The target was the outer-membrane lipoprotein carrier protein from Gammaproteobacteria.

Target sequence: MIKFAGLLVLCLSSLSIAHPNNQFNQFFNGFDSLSANFEQSVYDDNSNLIASNQGEIQFKRPQQLIWHTQIPNDQILLLNNNELWLIDNELEQASLQHIAELKQTPLYWLLNRPNQLVKTPQYAYSENQIDWYTTGQVNQLRFGFQNDTLKGLSLTNELGQIIHIDFSEAIINPNLSTDIFTLDLGPDFDVIR

Starting minibinder sequence: MDESLRFFRRFFERLFEKYKRKKKKGGKLSDPKDYFENFFIFYILFYGDSDELYYYFKYLLKK

Predicted complex (target, then binder):
Amino acid sequence: MIKFAGLLVLCLSSLSIAHPNNQFNQFFNGFDSLSANFEQSVYDDNSNLIASNQGEIQFKRPQQLIWHTQIPNDQILLLNNNELWLIDNELEQASLQHIAELKQTPLYWLLNRPNQLVKTPQYAYSENQIDWYTTGQVNQLRFGFQNDTLKGLSLTNELGQIIHIDFSEAIINPNLSTDIFTLDLGPDFDVIR
Amino acid sequence: MDESLRFFRRFFERLFEKYKRKKKKGGKLSDPKDYFENFFIFYILFYGDSDELYYYFKYLLKK
């Protein structure tokens, strides 16, 4: 009867608290298409909410992205291959940028799989059941994961404002028609190439 | 100047001129900063932070 106390101590001591390993790599390598809703919040350096917006994203490899802000203003970032369109539907303006090489920014990590990179964000800490990954670098960019799912982004701009983006209703590998990435502008749009 | 920075500065100029034209026609419009702030965030998400673009954005809002 006394023998079980020693075995229990040894079995319990084999249970180490493991920080989640490589949720960043697992998530960003784990899809060819993605859709999600987002809520974006901007906080000042006193943690006051000063701006918010919301909308949806749809992404399909290679290099097809719609980042559609719907509230408060109808604004679209549309990427199709190397063509980046910035669209304001209320002011009826669309402008084309031909993109080249990207820095290691949030959208860079969406467009490029981690296994193509020299350095990827690493686990830093957990808070409120969210595991935060960071490069430990300048803009304090952080990726938040829960249950191997991207739950949020957080970054600090040069003003000390915190931009936080919460994702919800994420769908991994949805069936996305190519038609949704097609530019469809009304006749009154000011189009700048 | 960086090509992406130049593109976004031009985009902001044109967007601000479009805002002024719609405002002259009596359109109901949000605060001008609401139209630009999200595109500045798009720049940060794609290219990283830029104090040059931020100061240009603030310059346009004061005109």
């Amino acid at each position: 009867m006394i023998k079980f106390a020693g075995l229990l101590v040894l079995c319990l001591s084999s249970l180490s608290i493991a920080h989640p390993n490589n949720q960043f790599n697992q998530f960003f390598n784990g899809f060819d298409s993605l859709s999600a809703n987002f809520e974006q919040s901007v906080y000042d350096d006193n943690s006051n909410l000063i701006a918010s917006n919301q909308g949806e994203i749809q992404f399909k490899r290679p290099q097809q992205l719609i980042w559609h802000t719907q509230i408060p203003n109808d604004q679209i970032l549309l990427l199709n291959n190397n063509e980046l369109w910035l669209i304001d539907n209320e002011l009826e303006q669309a402008s084309l940028q031909h993109i080249a090489e990207l820095k290691q920014t949030p959208l860079y990590w969406l467009l490029n799989r981690p296994n193509q990179l020299v350095k990827t964000p690493q686990y830093a800490y957990s808070e409120n059941q969210i595991d935060w990954y960071t490069t430990g670098q300048v803009n304090q960019l952080r990726f938040g994961f829960q249950n191997d799912t991207l739950k949020g982004l957080s970054l600090t701009n040069e003003l000390g404002q915190i931009i936080h983006i919460d994702f919800s209703e994420a769908i991994i590998n949805p069936n996305l028609s190519t038609d949704i990435f097609t530019l469809d502008l009304g006749p009154d749009f000011d189009v700048i190439r | 100047m960086d090509e992406s920075l130049r593109f976004f500065r031009r985009f902001f100029e044109r967007l601000f001129e479009k805002y002024k034209r719609k405002k002259k026609k009596g359109g109901k419009l949000s605060d001008p900063k609401d139209y630009f702030e999200n595109f500045f965030i798009f720049y940060i998400l794609f290219y990283g932070d830029s104090d040059e673009l931020y100061y240009y954005f603030k310059y346009l809002l004061k005109k």

The structures and binding effects described here, however plausible, were all computed rather than measured.

The first trial made the substitution F11->N in the binder's first helix, and judged against the starting design, the predicted hold on the target was looser. F11 had lain against the target's L86, Q93 and S95. Asparagine hydrogen-bonded to S95 but no longer reached L86, so the new polar bond probably did not repay the lost hydrophobic contact. The starting design remained the reference.

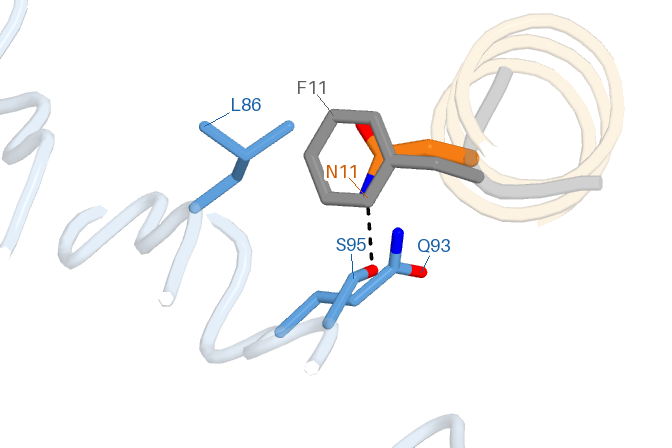
F11->N beside target L86, Q93 and S95, with the old side chain gray, the new one orange and target residues blue. Only one of the repeated predictions is pictured each time, with dashes for its possible hydrogen bonds; the text counts only contacts that most of the models share.

With F46->L, in the second helix, the predicted affinity improved. The phenylalanine had sat among the target's L77, L79, L84, I99 and L107. Leucine gave up L79 and I99, kept the others and touched L102, while the binder's N38 gained a hydrogen bond to target Q40. A smaller, branched side chain may have settled more comfortably into this hydrophobic pocket. This variant became the reference.

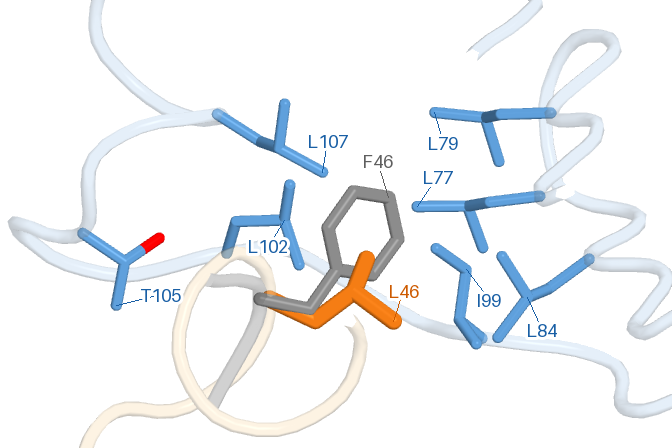
F46->L among target L77, L79, L84, I99, L102 and L107.

When F42->W and I44->E were introduced together in the second helix, the model showed tighter binding. Tryptophan met the same target residues as phenylalanine, W67, Q75, I76 and L77, perhaps covering them more fully with its larger ring. Glutamate kept the isoleucine's contact with target L155 and added I163, presumably through its methylene groups. The gain could not be assigned to either substitution alone, and both were carried into the new reference.

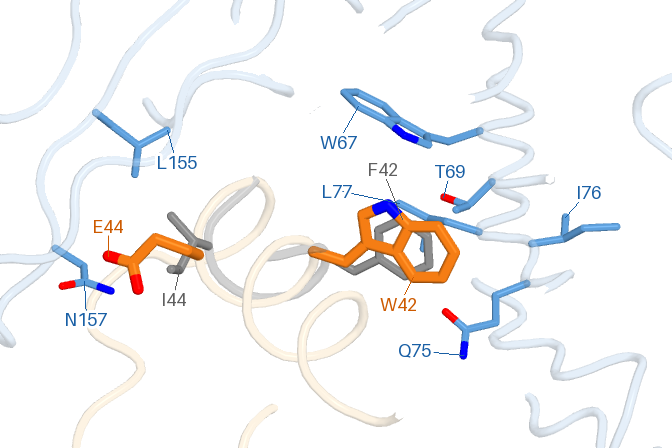
F42->W and I44->E with target W67, Q75, I76, L77 and L155.

There was reason to expect much weaker binding from the pairing of L15->F and N38->F. In the first helix, L15 had nestled against the target's D88, L91 and Q93, and of these the phenylalanine ring touched only L91. In the second, N38 had hydrogen-bonded to target Q40, N53, T69 and Q75, and its replacement merely lay against T69, Q75 and I76. Losing that polar network was a likely cost, although position 15 may have shared the blame. Neither substitution was kept.

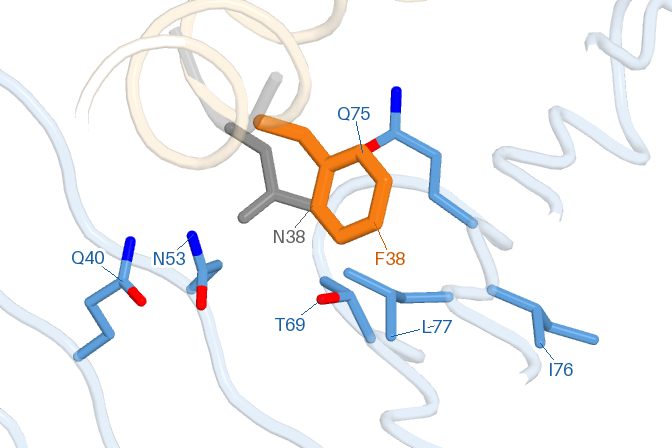
N38->F near target Q40, N53, T69, Q75 and I76.

Applied to the reference, S4->D was predicted to be about neutral for binding. The serine, near the binder's N-terminus, had only grazed target Q97, whereas aspartate hydrogen-bonded to it. A bond at the edge of an interface competes with water, which may be why it bought so little. The reference was unchanged.

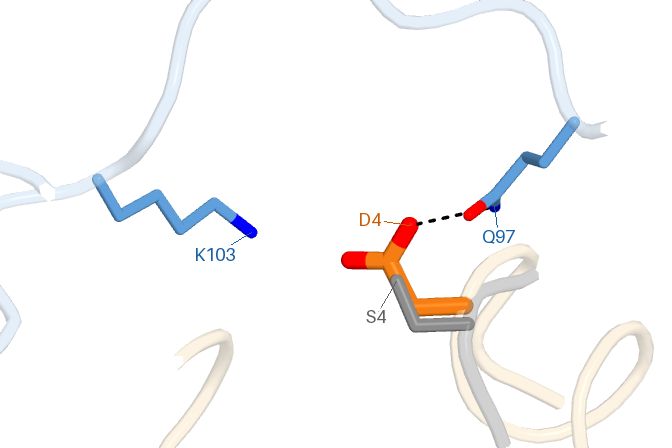
S4->D near target Q97 and K103.

The Y35->I variant had a looser computed hold on the target than the reference. From the second helix, the tyrosine had spanned target N73, D88 and L91 and hydrogen-bonded to D88. Isoleucine kept only the L91 contact and a main-chain bond to Q75. The site seemed to need the ring's reach, its hydroxyl or both, and Y35 stayed.

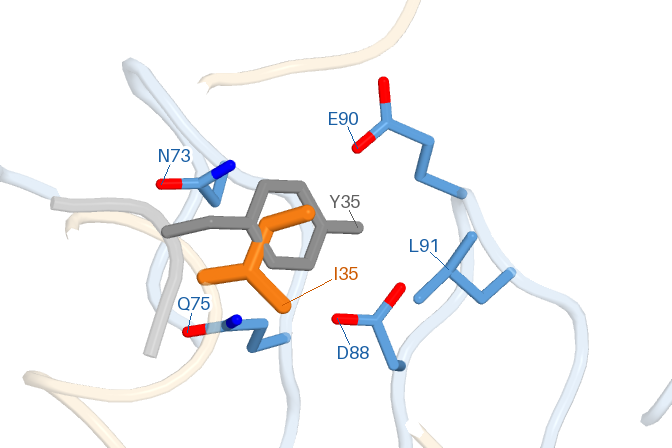
Y35->I with target N73, Q75, D88 and L91.

For I41->V, also in the second helix, the predicted affinity was essentially unaltered. Shorter by one carbon, valine lost touch with target V42 but still met Q40 and I163, so the extra reach apparently mattered little. The reference kept its isoleucine.

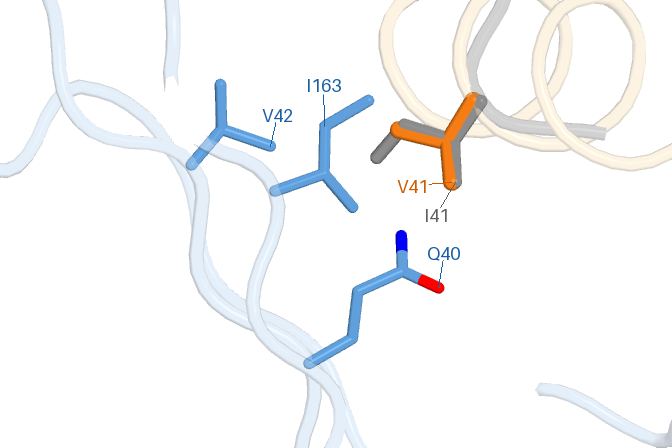
I41->V beside target Q40, V42 and I163.

On introducing K33->F together with I41->V, we saw steady binding in the model. Position 33, early in the second helix, made no lasting contact with the target as either lysine or phenylalanine, and valine again retained target Q40 and I163. The pair was not adopted.

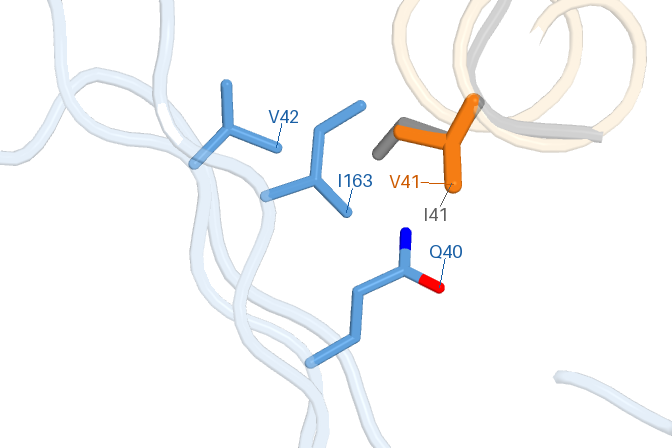
I41->V, from the variant also carrying K33->F, with target Q40, V42 and I163.

K33->F on its own was expected to make binding neither stronger nor weaker. The ring again found no partner on the target, consistent with a position outside the interface, and the reference stood.

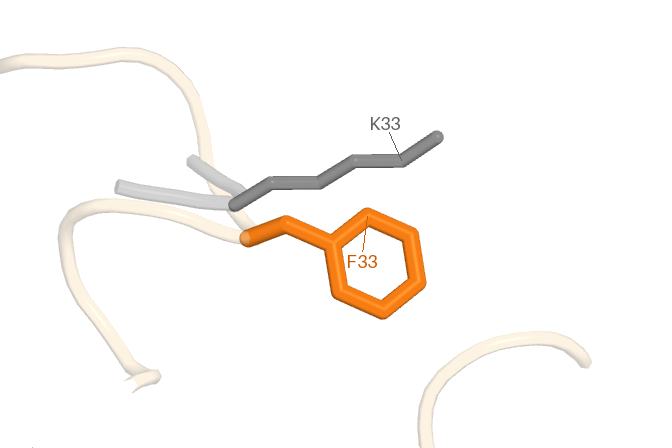
K33->F, with no target residue close enough to be drawn.

Applied together, F39->A and I41->M disfavored binding in the prediction. F39, in the second helix, had rested on target Q75, which alanine scarcely reached. Methionine kept target Q40 and I163 and lost V42, just as the tolerated valine had. That pointed to the missing ring as the likelier cause, though neither substitution was tried alone. Both were dropped.

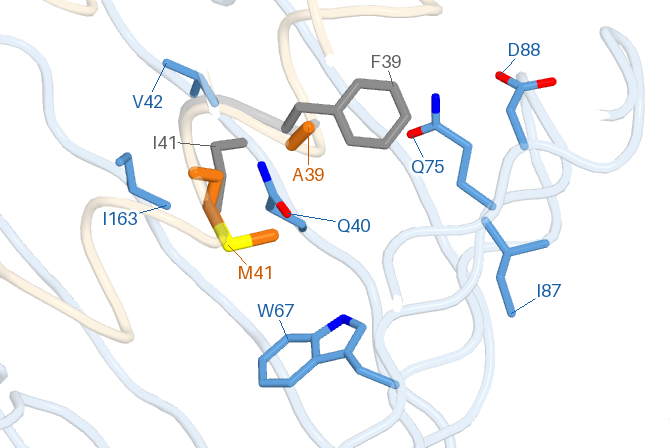
F39->A and I41->M near target Q40, V42, Q75 and I163.

With K22->R and I41->V, the modelled hold was neither firmer nor looser than the reference's. K22, in the first helix, had formed a salt bridge with target E90. Arginine bonded to that residue's backbone instead and stayed against target L91, apparently an even exchange, while valine behaved as before. Neither was carried forward.

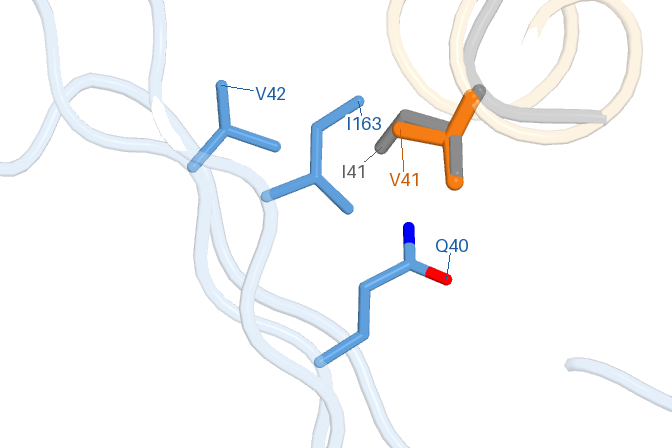
I41->V, from the variant also carrying K22->R, with target Q40, V42 and I163.

Predicted affinity was compromised in the trial of L29->D and D51->P. The loop residue L29 had brushed target E90 and L91, and aspartate made no lasting contact. D51, in the third helix, had lain against target E158 despite their like charges, and proline only skimmed E158 and L159. The binder's K18 and K22 also lost their salt bridges to target D190 and E90. Any relief of repulsion seemed to be outweighed, possibly by those losses or by proline's backbone constraint. The reference was retained.

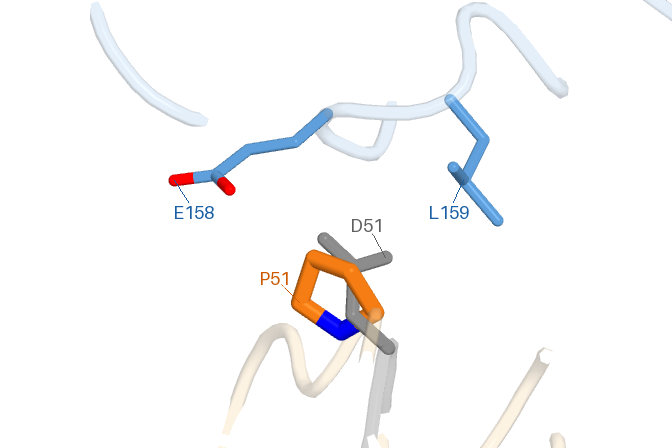
D51->P near target E158 and L159.

Introducing F39->Y and E44->D left the computed binding steady. Tyrosine preserved the contact with target Q75 and added a hydrogen bond to D88. The shorter aspartate drew away from target L155 and I163 and bonded to N157. Both changes may have been minor, or they may have cancelled, and neither was kept.

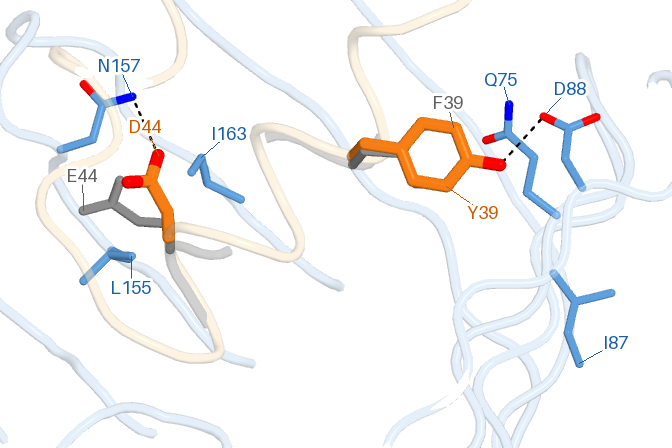
F39->Y and E44->D with target Q75, D88, L155, N157 and I163.

There was reason to expect that L15->Q weakened binding. Glutamine hydrogen-bonded to target D88 and Q93 but lost the leucine's contact with L91. As at position 11, polar bonds appeared to be a poor substitute for hydrophobic contact with a target leucine, and L15 stayed.

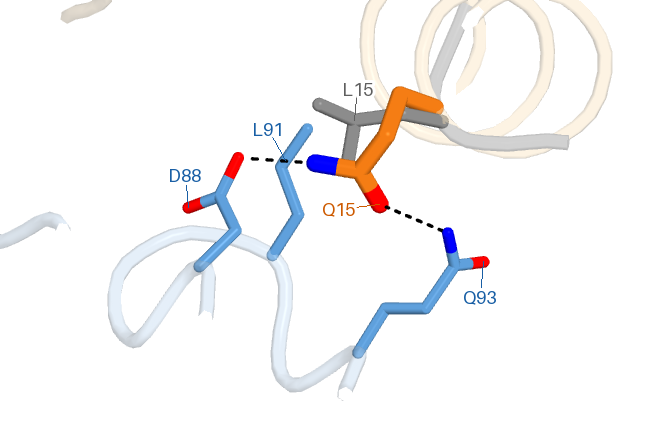
L15->Q among target D88, L91 and Q93.

Applied to the reference, E3->Y with W42->Y was about neutral for predicted binding. Position 3 bonded to target Q97 through its main chain with either side chain. Tyrosine at 42 kept the tryptophan's neighbors and added hydrogen bonds to target T69 and the backbone of W67 and Q75, perhaps making up for its smaller ring. The reference did not change.

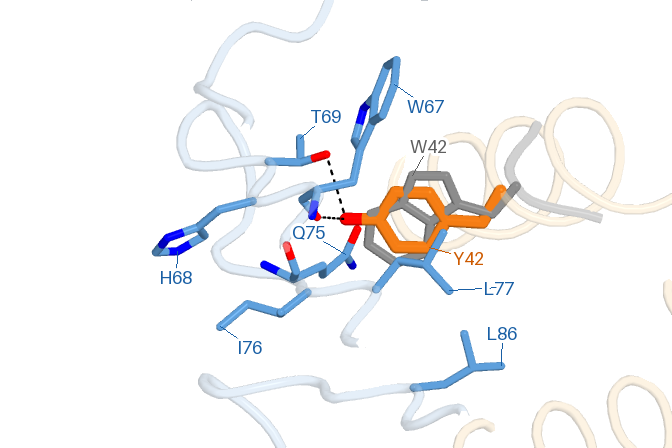
W42->Y with target W67, T69, Q75, I76 and L77.

The best design overall therefore carried F42->W, I44->E and F46->L. It was predicted to bind far better than the starting design, with a confidently modelled interface.

Final sequence: MDESLRFFRRFFERLFEKYKRKKKKGGKLSDPKDYFENFFIWYELLYGDSDELYYYFKYLLKK

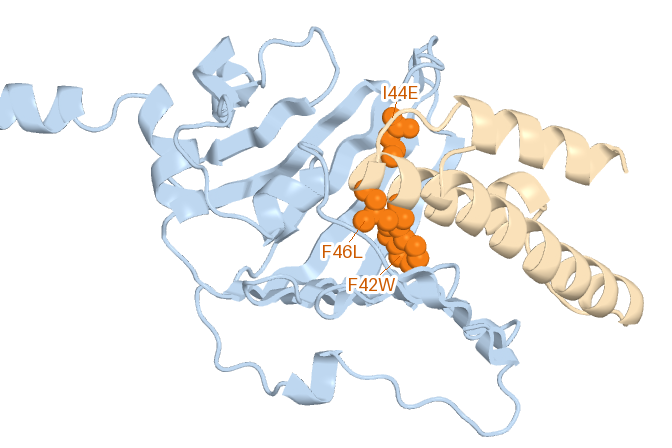
The final complex, with the target pale blue, the binder pale orange and the side chains that differ from the start as orange spheres.

For this target, the predictions favored a hydrophobic core on the binder's second helix. It had leucine rather than phenylalanine at 46, against target L77, L84 and L107, and a large aromatic at 42, against target W67, I76 and L77. The binder's L45, never varied, lay alongside. Glutamate suited position 44, though it was only introduced with tryptophan at 42. Nearby, the predictions favored tyrosine at 35 and, less certainly because these were changed in pairs, hydrogen-bonding asparagine at 38 and an aromatic at 39. On the first helix they favored F11 and L15, covering target L86 and L91.

Binder positions 3, 4, 22, 33 and 41 tolerated the substitutions tried, methionine at 41 being uncertain, but offered no predicted gain. The predictions argued against exchanging hydrophobic contacts for hydrogen bonds at 11 or 15, shortening the side chain at 35, and combining aspartate at 29 with proline at 51. They argued most strongly against placing phenylalanine at both 15 and 38.